# A minibinder against a DUF736 protein

A phenylalanine on a β-strand marks the binding site of this target, a DUF736 domain-containing protein from Rhodospirillales. The site also includes a tryptophan, a proline-containing loop and an arginine-rich tail.

Target sequence: MTRQGKEPVIMKTNRLIIGADGNGEGNYTSLRQSITFLFEKNPDHKATDSNSPSHLVHLKGNGGAFEAGAAWTKTVQEGPNRGAKFFSFSVDDPSFDTPLNLTAFVLVKAKDKDDCTEYEVVWRRPRRDAA

Starting binder, 90 residues: NMSEQEEIEKFYQELMKKYGKKAEELMEAYKKGKISKRELAMEIAKLLLSEEEQKEFEEEALMRIDFMEDAEDAVFMAADGAYRILKKRQ

The two are predicted to dock like this:
Amino acid sequence: MTRQGKEPVIMKTNRLIIGADGNGEGNYTSLRQSITFLFEKNPDHKATDSNSPSHLVHLKGNGGAFEAGAAWTKTVQEGPNRGAKFFSFSVDDPSFDTPLNLTAFVLVKAKDKDDCTEYEVVWRRPRRDAA
Amino acid sequence: NMSEQEEIEKFYQELMKKYGKKAEELMEAYKKGKISKRELAMEIAKLLLSEEEQKEFEEEALMRIDFMEDAEDAVFMAADGAYRILKKRQ
Repeated sequence: MTRQGKEPVIMKTNRLIIGADGNGEGNYTSLRQSITFLFEKNPDHKATDSNSPSHLVHLKGNGGAFEAGAAWTKTVQEGPNRGAKFFSFSVDDPSFDTPLNLTAFVLVKAKDKDDCTEYEVVWRRPRRDAA
Repeated sequence: NMSEQEEIEKFYQELMKKYGKKAEELMEAYKKGKISKRELAMEIAKLLLSEEEQKEFEEEALMRIDFMEDAEDAVFMAADGAYRILKKRQ
């Protein structure tokens, strides 16, 4: 038996794992906080609409998870990885100083139908608005 | 006890404090189509790394730039890549 208390289920820091069903879990650690978030496929997603989020993003806290943001599937526009998919997503919570804007890009693709795809999660600075 | 992410953020802040004007010029050149996103990142790496470290950046860090959506994200990711190279050589 793999004991839960002795056999760690390890997710590396700043990772997102998307499973075969399209849902996922990830984390991000910053200066003052470590968050765990869940990607839920958006049942209303319109794949032909670039403004339609592909996932709803939930933050895990005490007693459960709550919807805190959304994620969009994006496509690399230039360079050797042109055409590759990644996520741009944002989450917010009253305990955050500002909304947390994140990007997830593929590190390890699923090799078969039961495998997960692993992404690296990096912080994005908020875009500048016009002065 | 800073986390790795805290160290990267501090490193980025020092880059922008010291080289912010140059970084803005490079980002503008990218936005005007004069340089590619990878070229922008390499120019940032040149400010931060020795020639040997720049070769390592090109081989190991540069591909991540493709996933950055705009110039500011590319500059941050270039700083992240440079930091990781410098850290492992300590």

All structures here are computed, and every effect on binding is judged from a prediction model's assessment of the interface rather than measured. Mutations are always in the binder, and each design is built from and compared with the working design, the best so far.

## Along the target's tail and strands

Q: Binder Glu24 has no steady contact, and Glu72 grazes target Arg128. What does Glu24→Gly + Glu72→Thr do?

A: It ranks lower than the start, with no reliable placement on the target. Losing two acids may weaken attraction to the basic tail, and glycine may loosen helix 1.

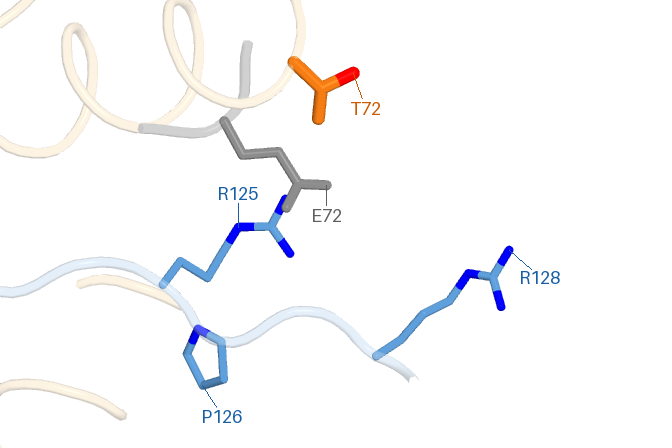
Glu72→Thr (old side chain gray, new orange) near target Arg125, Pro126 and Arg128 (blue). Only one of the repeated predictions is pictured each time, with dashes for its possible hydrogen bonds; the description keeps to bonds found in a majority of the models.

Q: In binder helix 3, Glu58 has no steady partner, while Arg64 rests on target Phe105 and forms a salt bridge with target Glu120. How does Glu58→Leu + Arg64→Phe fare?

A: It scores far below the start, and its docking is uncertain. The lost salt bridge is a plausible cause, though either mutation could contribute.

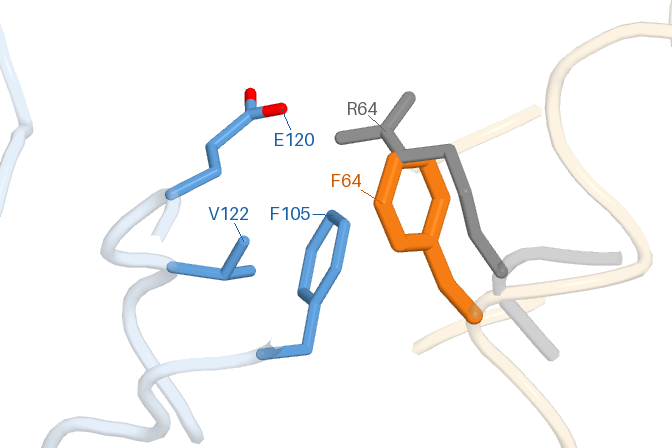
Arg64→Phe beside target Phe105, Glu120 and Val122.

Q: Binder Asp66 touches target Gly79 and hydrogen-bonds to the side chain and backbone of target Asn81. What about Asp66→Glu?

A: The design ranks far lower and cannot be placed reliably. The charge is unchanged, so the extra methylene probably upsets the hydrogen-bond geometry.

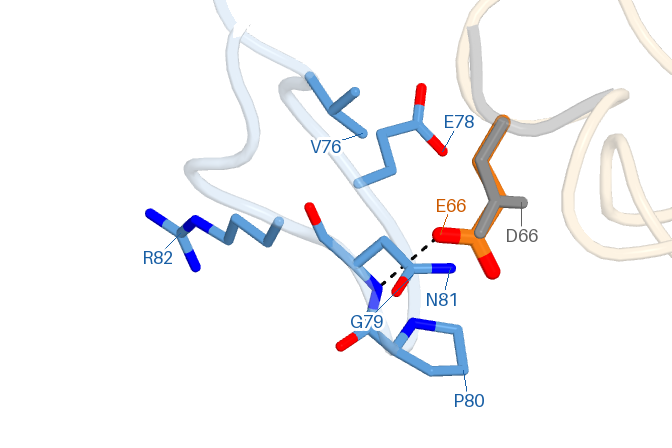
Asp66→Glu beside target Gly79, Pro80 and Asn81.

Q: Binder Gln5 hydrogen-bonds to target Asn14 and lies against target Tyr28 and Ser30, while binder Met63 brushes target Asn81. What follows Gln5→Met + Met63→Phe?

A: The pair ranks higher and becomes the working design. Met5 has no steady contact and binder Phe67 leaves target Ala84, but Phe63 meets target Phe105. That aromatic packing may explain the gain, although neither mutation is tested alone.

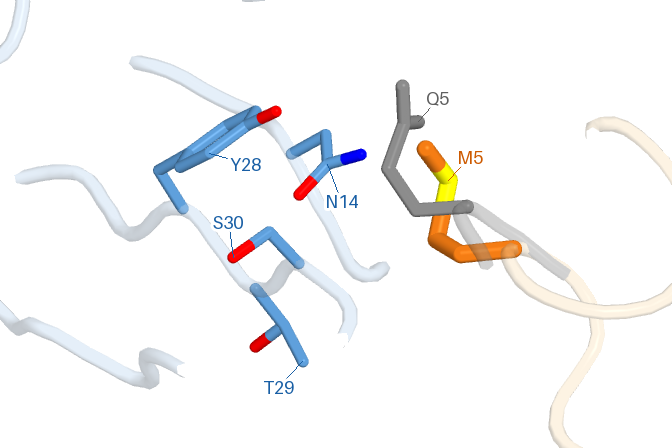
Gln5→Met near target Asn14, Tyr28 and Ser30.

Q: Neither Glu24 nor Ala29, in binder helix 1, steadily touches the target. Where does Glu24→Asp + Ala29→Gln rank?

A: About level, so it is not kept. Asp24 forms a salt bridge with target Arg128 and Gln29 finds no partner. The contacts do not explain why the bridge brings no gain.

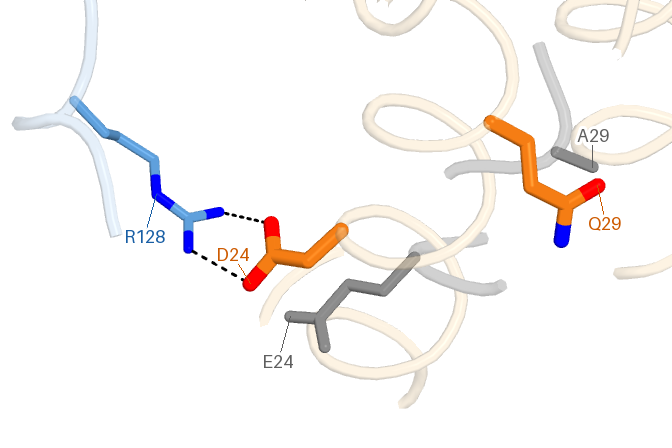
Glu24→Asp + Ala29→Gln with target Arg128.

## The tryptophan strand and the proline loop

Q: Binder Ser36, in a loop, grazes target Glu78, and Met77, in helix 4, rests on target Val122. What comes of Ser36→Leu + Met77→Arg?

A: It scores far above the working design and replaces it. Arg77 keeps the packing and hydrogen-bonds to the backbone of target Trp123, which methionine's side chain cannot do. Binder Glu24 now pairs with target Arg128, and binder Asp70 meets target Arg127. Leu36 remains marginal, so the arginine is the likelier cause.

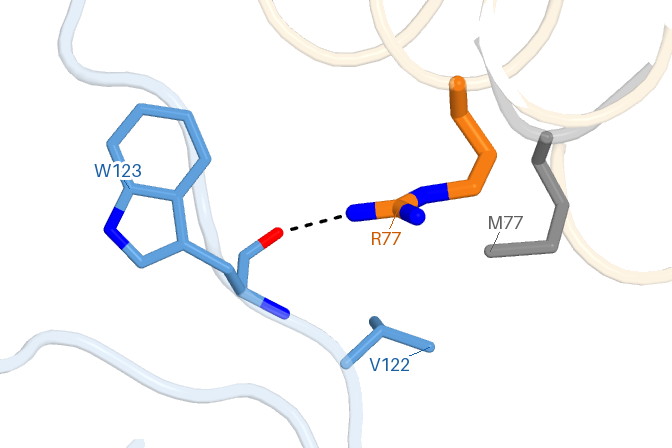
Met77→Arg beside target Val122 and Trp123.

Q: Binder Leu36 only skims target Glu78. What does the reversal, Leu36→Ser, show?

A: The rank is about unchanged, and Leu36 stays. Serine makes the same light contact, while binder Met5 loses a contact with target Trp123. Since leucine is dispensable, the preceding gain points to Arg77.

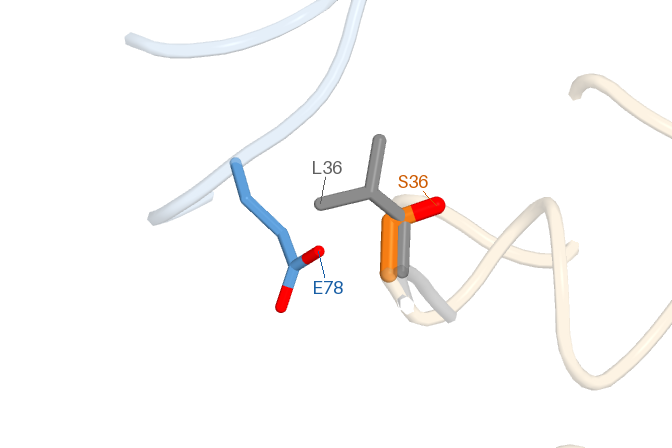
Leu36→Ser near target Glu78.

Q: Arg38, in binder helix 2, lies against target Pro80. How does Arg38→Leu compare?

A: It ranks far lower. Leucine still meets the proline, and binder Asp66 gains contacts with target Val76 and Gly79, but binder Asp73 loses its hydrogen bond to the backbone of target Arg125. The binder may shift, though the local contacts do not say why.

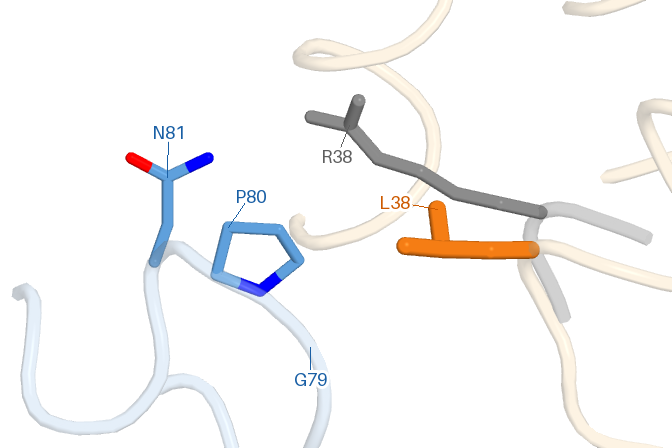
Arg38→Leu beside target Gly79, Pro80 and Asn81.

## Across the strand face

Q: In the binder loop before helix 4, Met68 brushes target Thr103, Phe105 and Val122. Its neighbor Glu69 touches target Phe86 and pairs with target Lys74. What does Met68→Ser + Glu69→Lys do?

A: It scores far below the working design, without a dependable bound position. Lysine facing lysine probably brings repulsion, and serine may add to the cost.

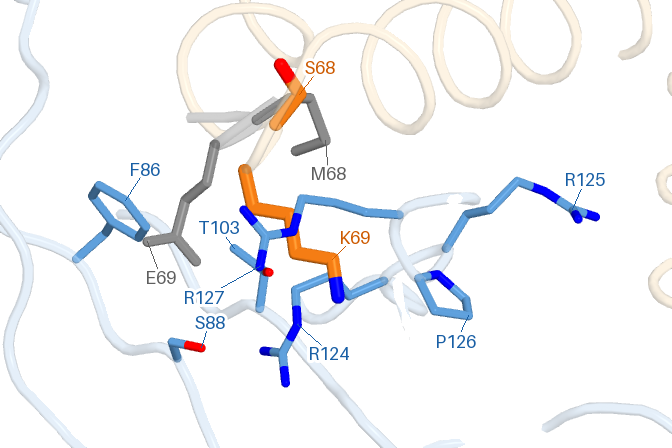
Met68→Ser + Glu69→Lys overlaid on the earlier design's pose, with target Phe86, Ser88, Thr103 and Arg124.

Q: Binder Met27 has no steady contact, whereas Arg77 engages target Val122 and the Trp123 backbone. What about Met27→Asp + Arg77→Leu?

A: This pair ranks far lower, and the modelled complex is uncertain. Leucine cannot supply arginine's hydrogen bond, and aspartate might disturb the binder's own fold.

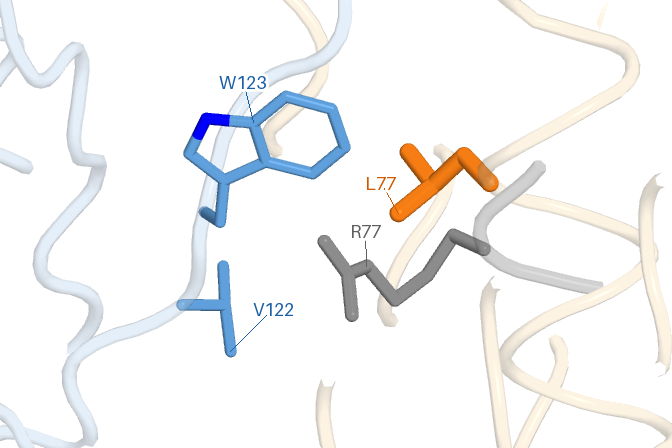
Arg77→Leu beside target Val122 and Trp123.

Q: Binder Phe63 sits against target Phe105. Where does Phe63→Asn land?

A: It scores below the working design. Asn63 hydrogen-bonds to target Asn81 instead, apparently a poor exchange for covering an aromatic surface.

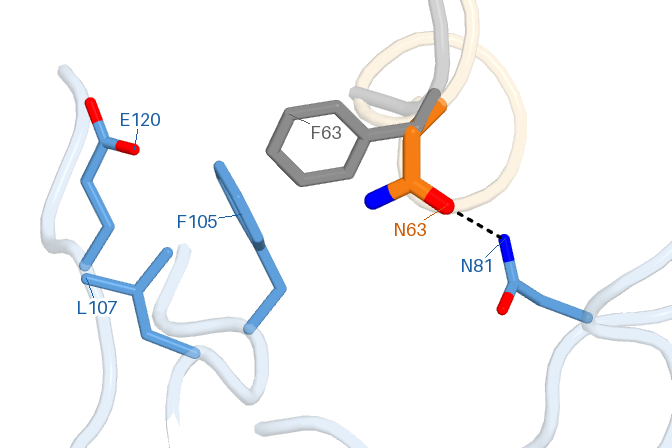
Phe63→Asn among target Asn81, Phe105 and Leu107.

## The binder's first two helices

Q: Binder Met5 now touches target Ser30 and Trp123, while binder Met27 has no steady partner. What follows Met5→Tyr + Met27→Tyr?

A: The design ranks lower. Tyr5 hydrogen-bonds to target Asn14 and the Thr29 backbone but leaves the tryptophan, and Tyr27 makes no steady contact. Lost nonpolar packing or added bulk at position 27 could be responsible.

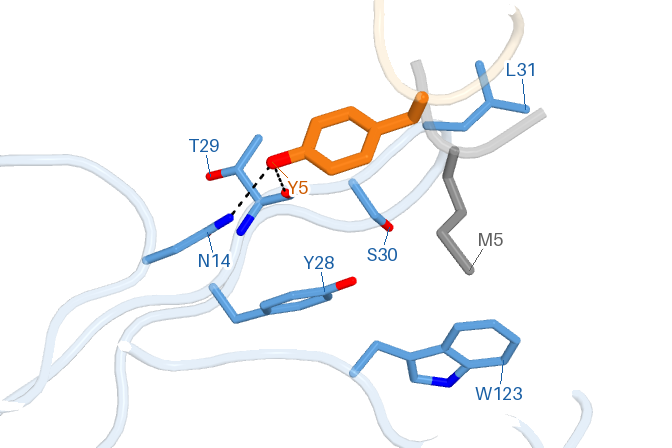
Met5→Tyr near target Asn14, Thr29, Ser30 and Trp123.

Q: Binder Glu24 pairs with target Arg128, and binder Arg38 rests on target Pro80. How does Glu24→Ser + Arg38→Glu fare?

A: It ranks far lower. Glu38 still touches the proline, but the salt bridge goes, as do hydrogen bonds from binder Lys37 to target Glu78 and binder Asp73 to target Arg125. As with leucine, merely touching the proline seems insufficient, though Ser24 may share the blame.

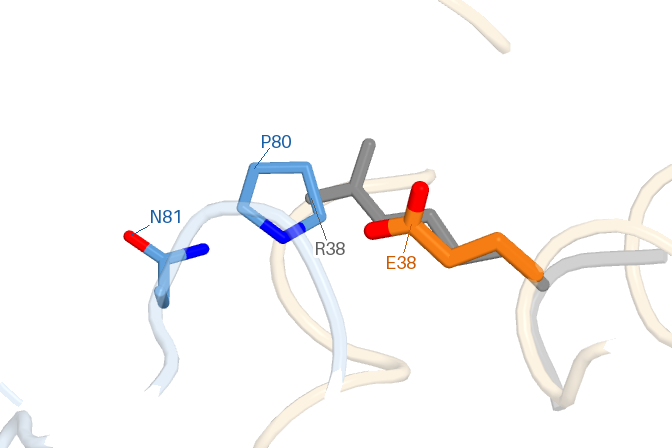
Arg38→Glu beside target Pro80 and Asn81.

## Around the target's phenylalanines

Q: Binder Arg64 engages target Phe105 and Glu120, and binder Phe67 nestles among target Val76, Asn81, Phe86 and Phe105. What comes of Arg64→Phe + Phe67→Arg?

A: The swap scores far below the working design, with no trustworthy docking. It removes a salt bridge and probably forces a charge into a largely nonpolar patch.

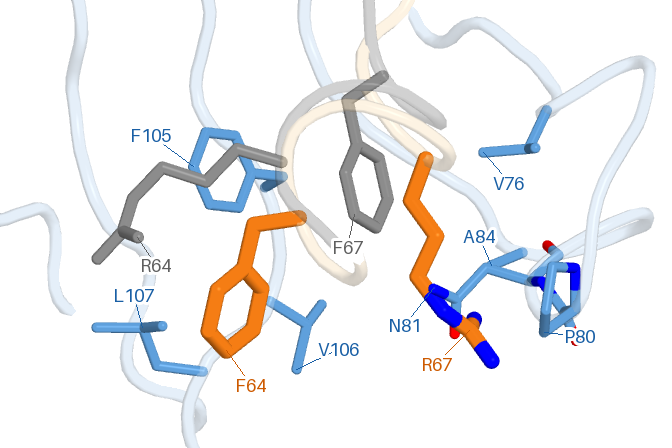
Arg64→Phe + Phe67→Arg overlaid on the earlier design's pose, with target Val76, Asn81 and Phe105.

Q: Binder Glu69 lies against target Phe86 and pairs with target Lys74. What does Glu69→Tyr do?

A: It ranks far lower and has no reliable placement. Both replacements tried here remove the acid, suggesting that the salt bridge matters.

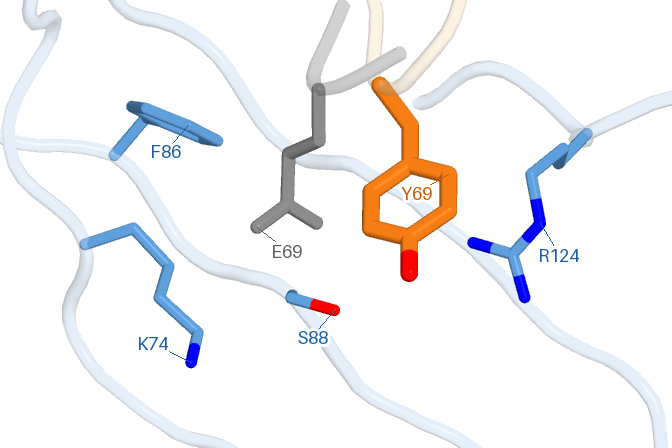
Glu69→Tyr near target Lys74, Phe86 and Ser88.

Q: Binder Arg64 covers target Phe105 while bridging to target Glu120. What about Arg64→Met?

A: Methionine scores far below arginine. It preserves the ring contact but not the bridge, and binder Glu24 also parts from target Arg128. Position 64 appears to need charge as well as packing.

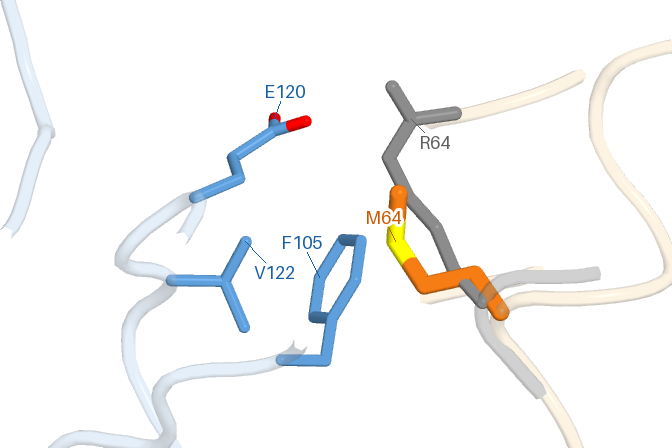
Arg64→Met beside target Phe105 and Glu120.

## The arginine-rich tail

Q: Binder Glu24 forms a salt bridge with target Arg128. How does Glu24→Asp compare on its own?

A: It ranks higher and becomes the working design. The bridge persists, perhaps with better geometry from the shorter side chain. The earlier level result with Asp24 may reflect the accompanying Gln29 or the absence of Arg77.

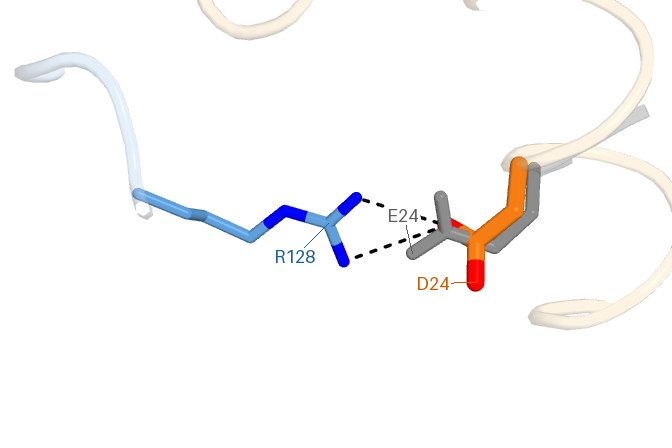
Glu24→Asp with target Arg128.

Q: Binder Lys37 touches target Glu78 and bonds to it through its own backbone. Binder Asp73 lies against target Arg124 and Arg125, hydrogen-bonding to the latter's backbone. What follows Lys37→His + Asp73→Gln?

A: The pair ranks far lower. His37 keeps lysine's contacts, but Gln73 loses target Arg125, and binder Glu72 leaves target Arg128. A looser hold on the tail is the likely reason.

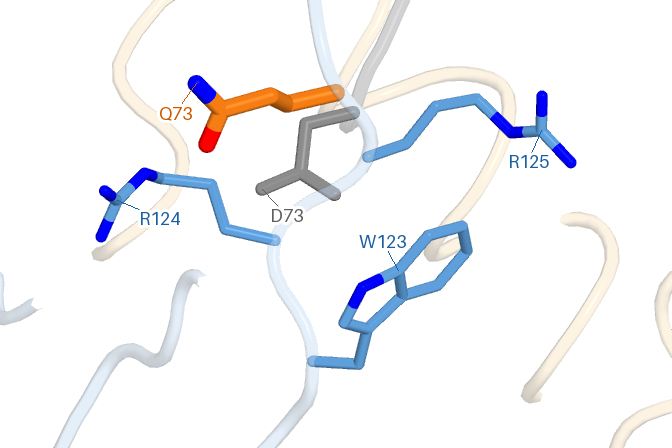
Asp73→Gln beside target Trp123, Arg124 and Arg125.

## The whole interface

The best design carries Gln5→Met + Glu24→Asp + Ser36→Leu + Met63→Phe + Met77→Arg. It ranks far higher than the start, and its interface is predicted with confidence.

Final sequence: NMSEMEEIEKFYQELMKKYGKKADELMEAYKKGKILKRELAMEIAKLLLSEEEQKEFEEEALFRIDFMEDAEDAVFRAADGAYRILKKRQ

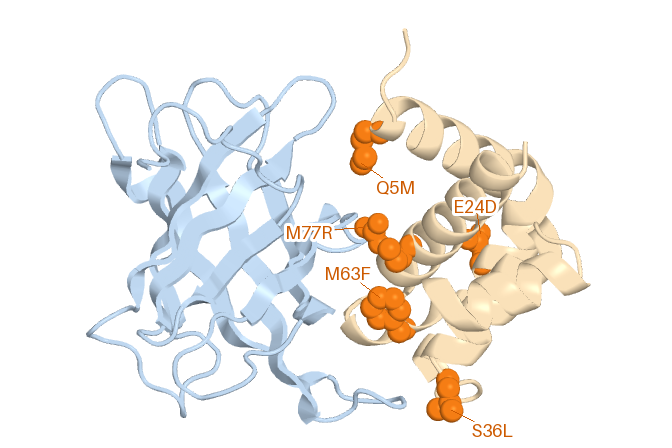
The final complex, with the target pale blue, the binder pale orange and the mutated side chains as orange spheres.

The predictions favor aromatic side chains at binder positions 63 and 67 around target Phe105, flanked by matched charges: Arg64 for target Glu120 and Glu69 for target Lys74. Along the proline loop, they prefer a short acid at binder position 66 and arginine at 38. Toward the tail, they favor arginine at 77, reaching the backbone of target Trp123, and aspartate at 24 and probably 73. The evidence for positions 67 and 73 comes only from contacts and paired mutations.

They disfavor removing or reversing these charges, lengthening Asp66, and trading the aromatic packing at position 63 for a hydrogen bond.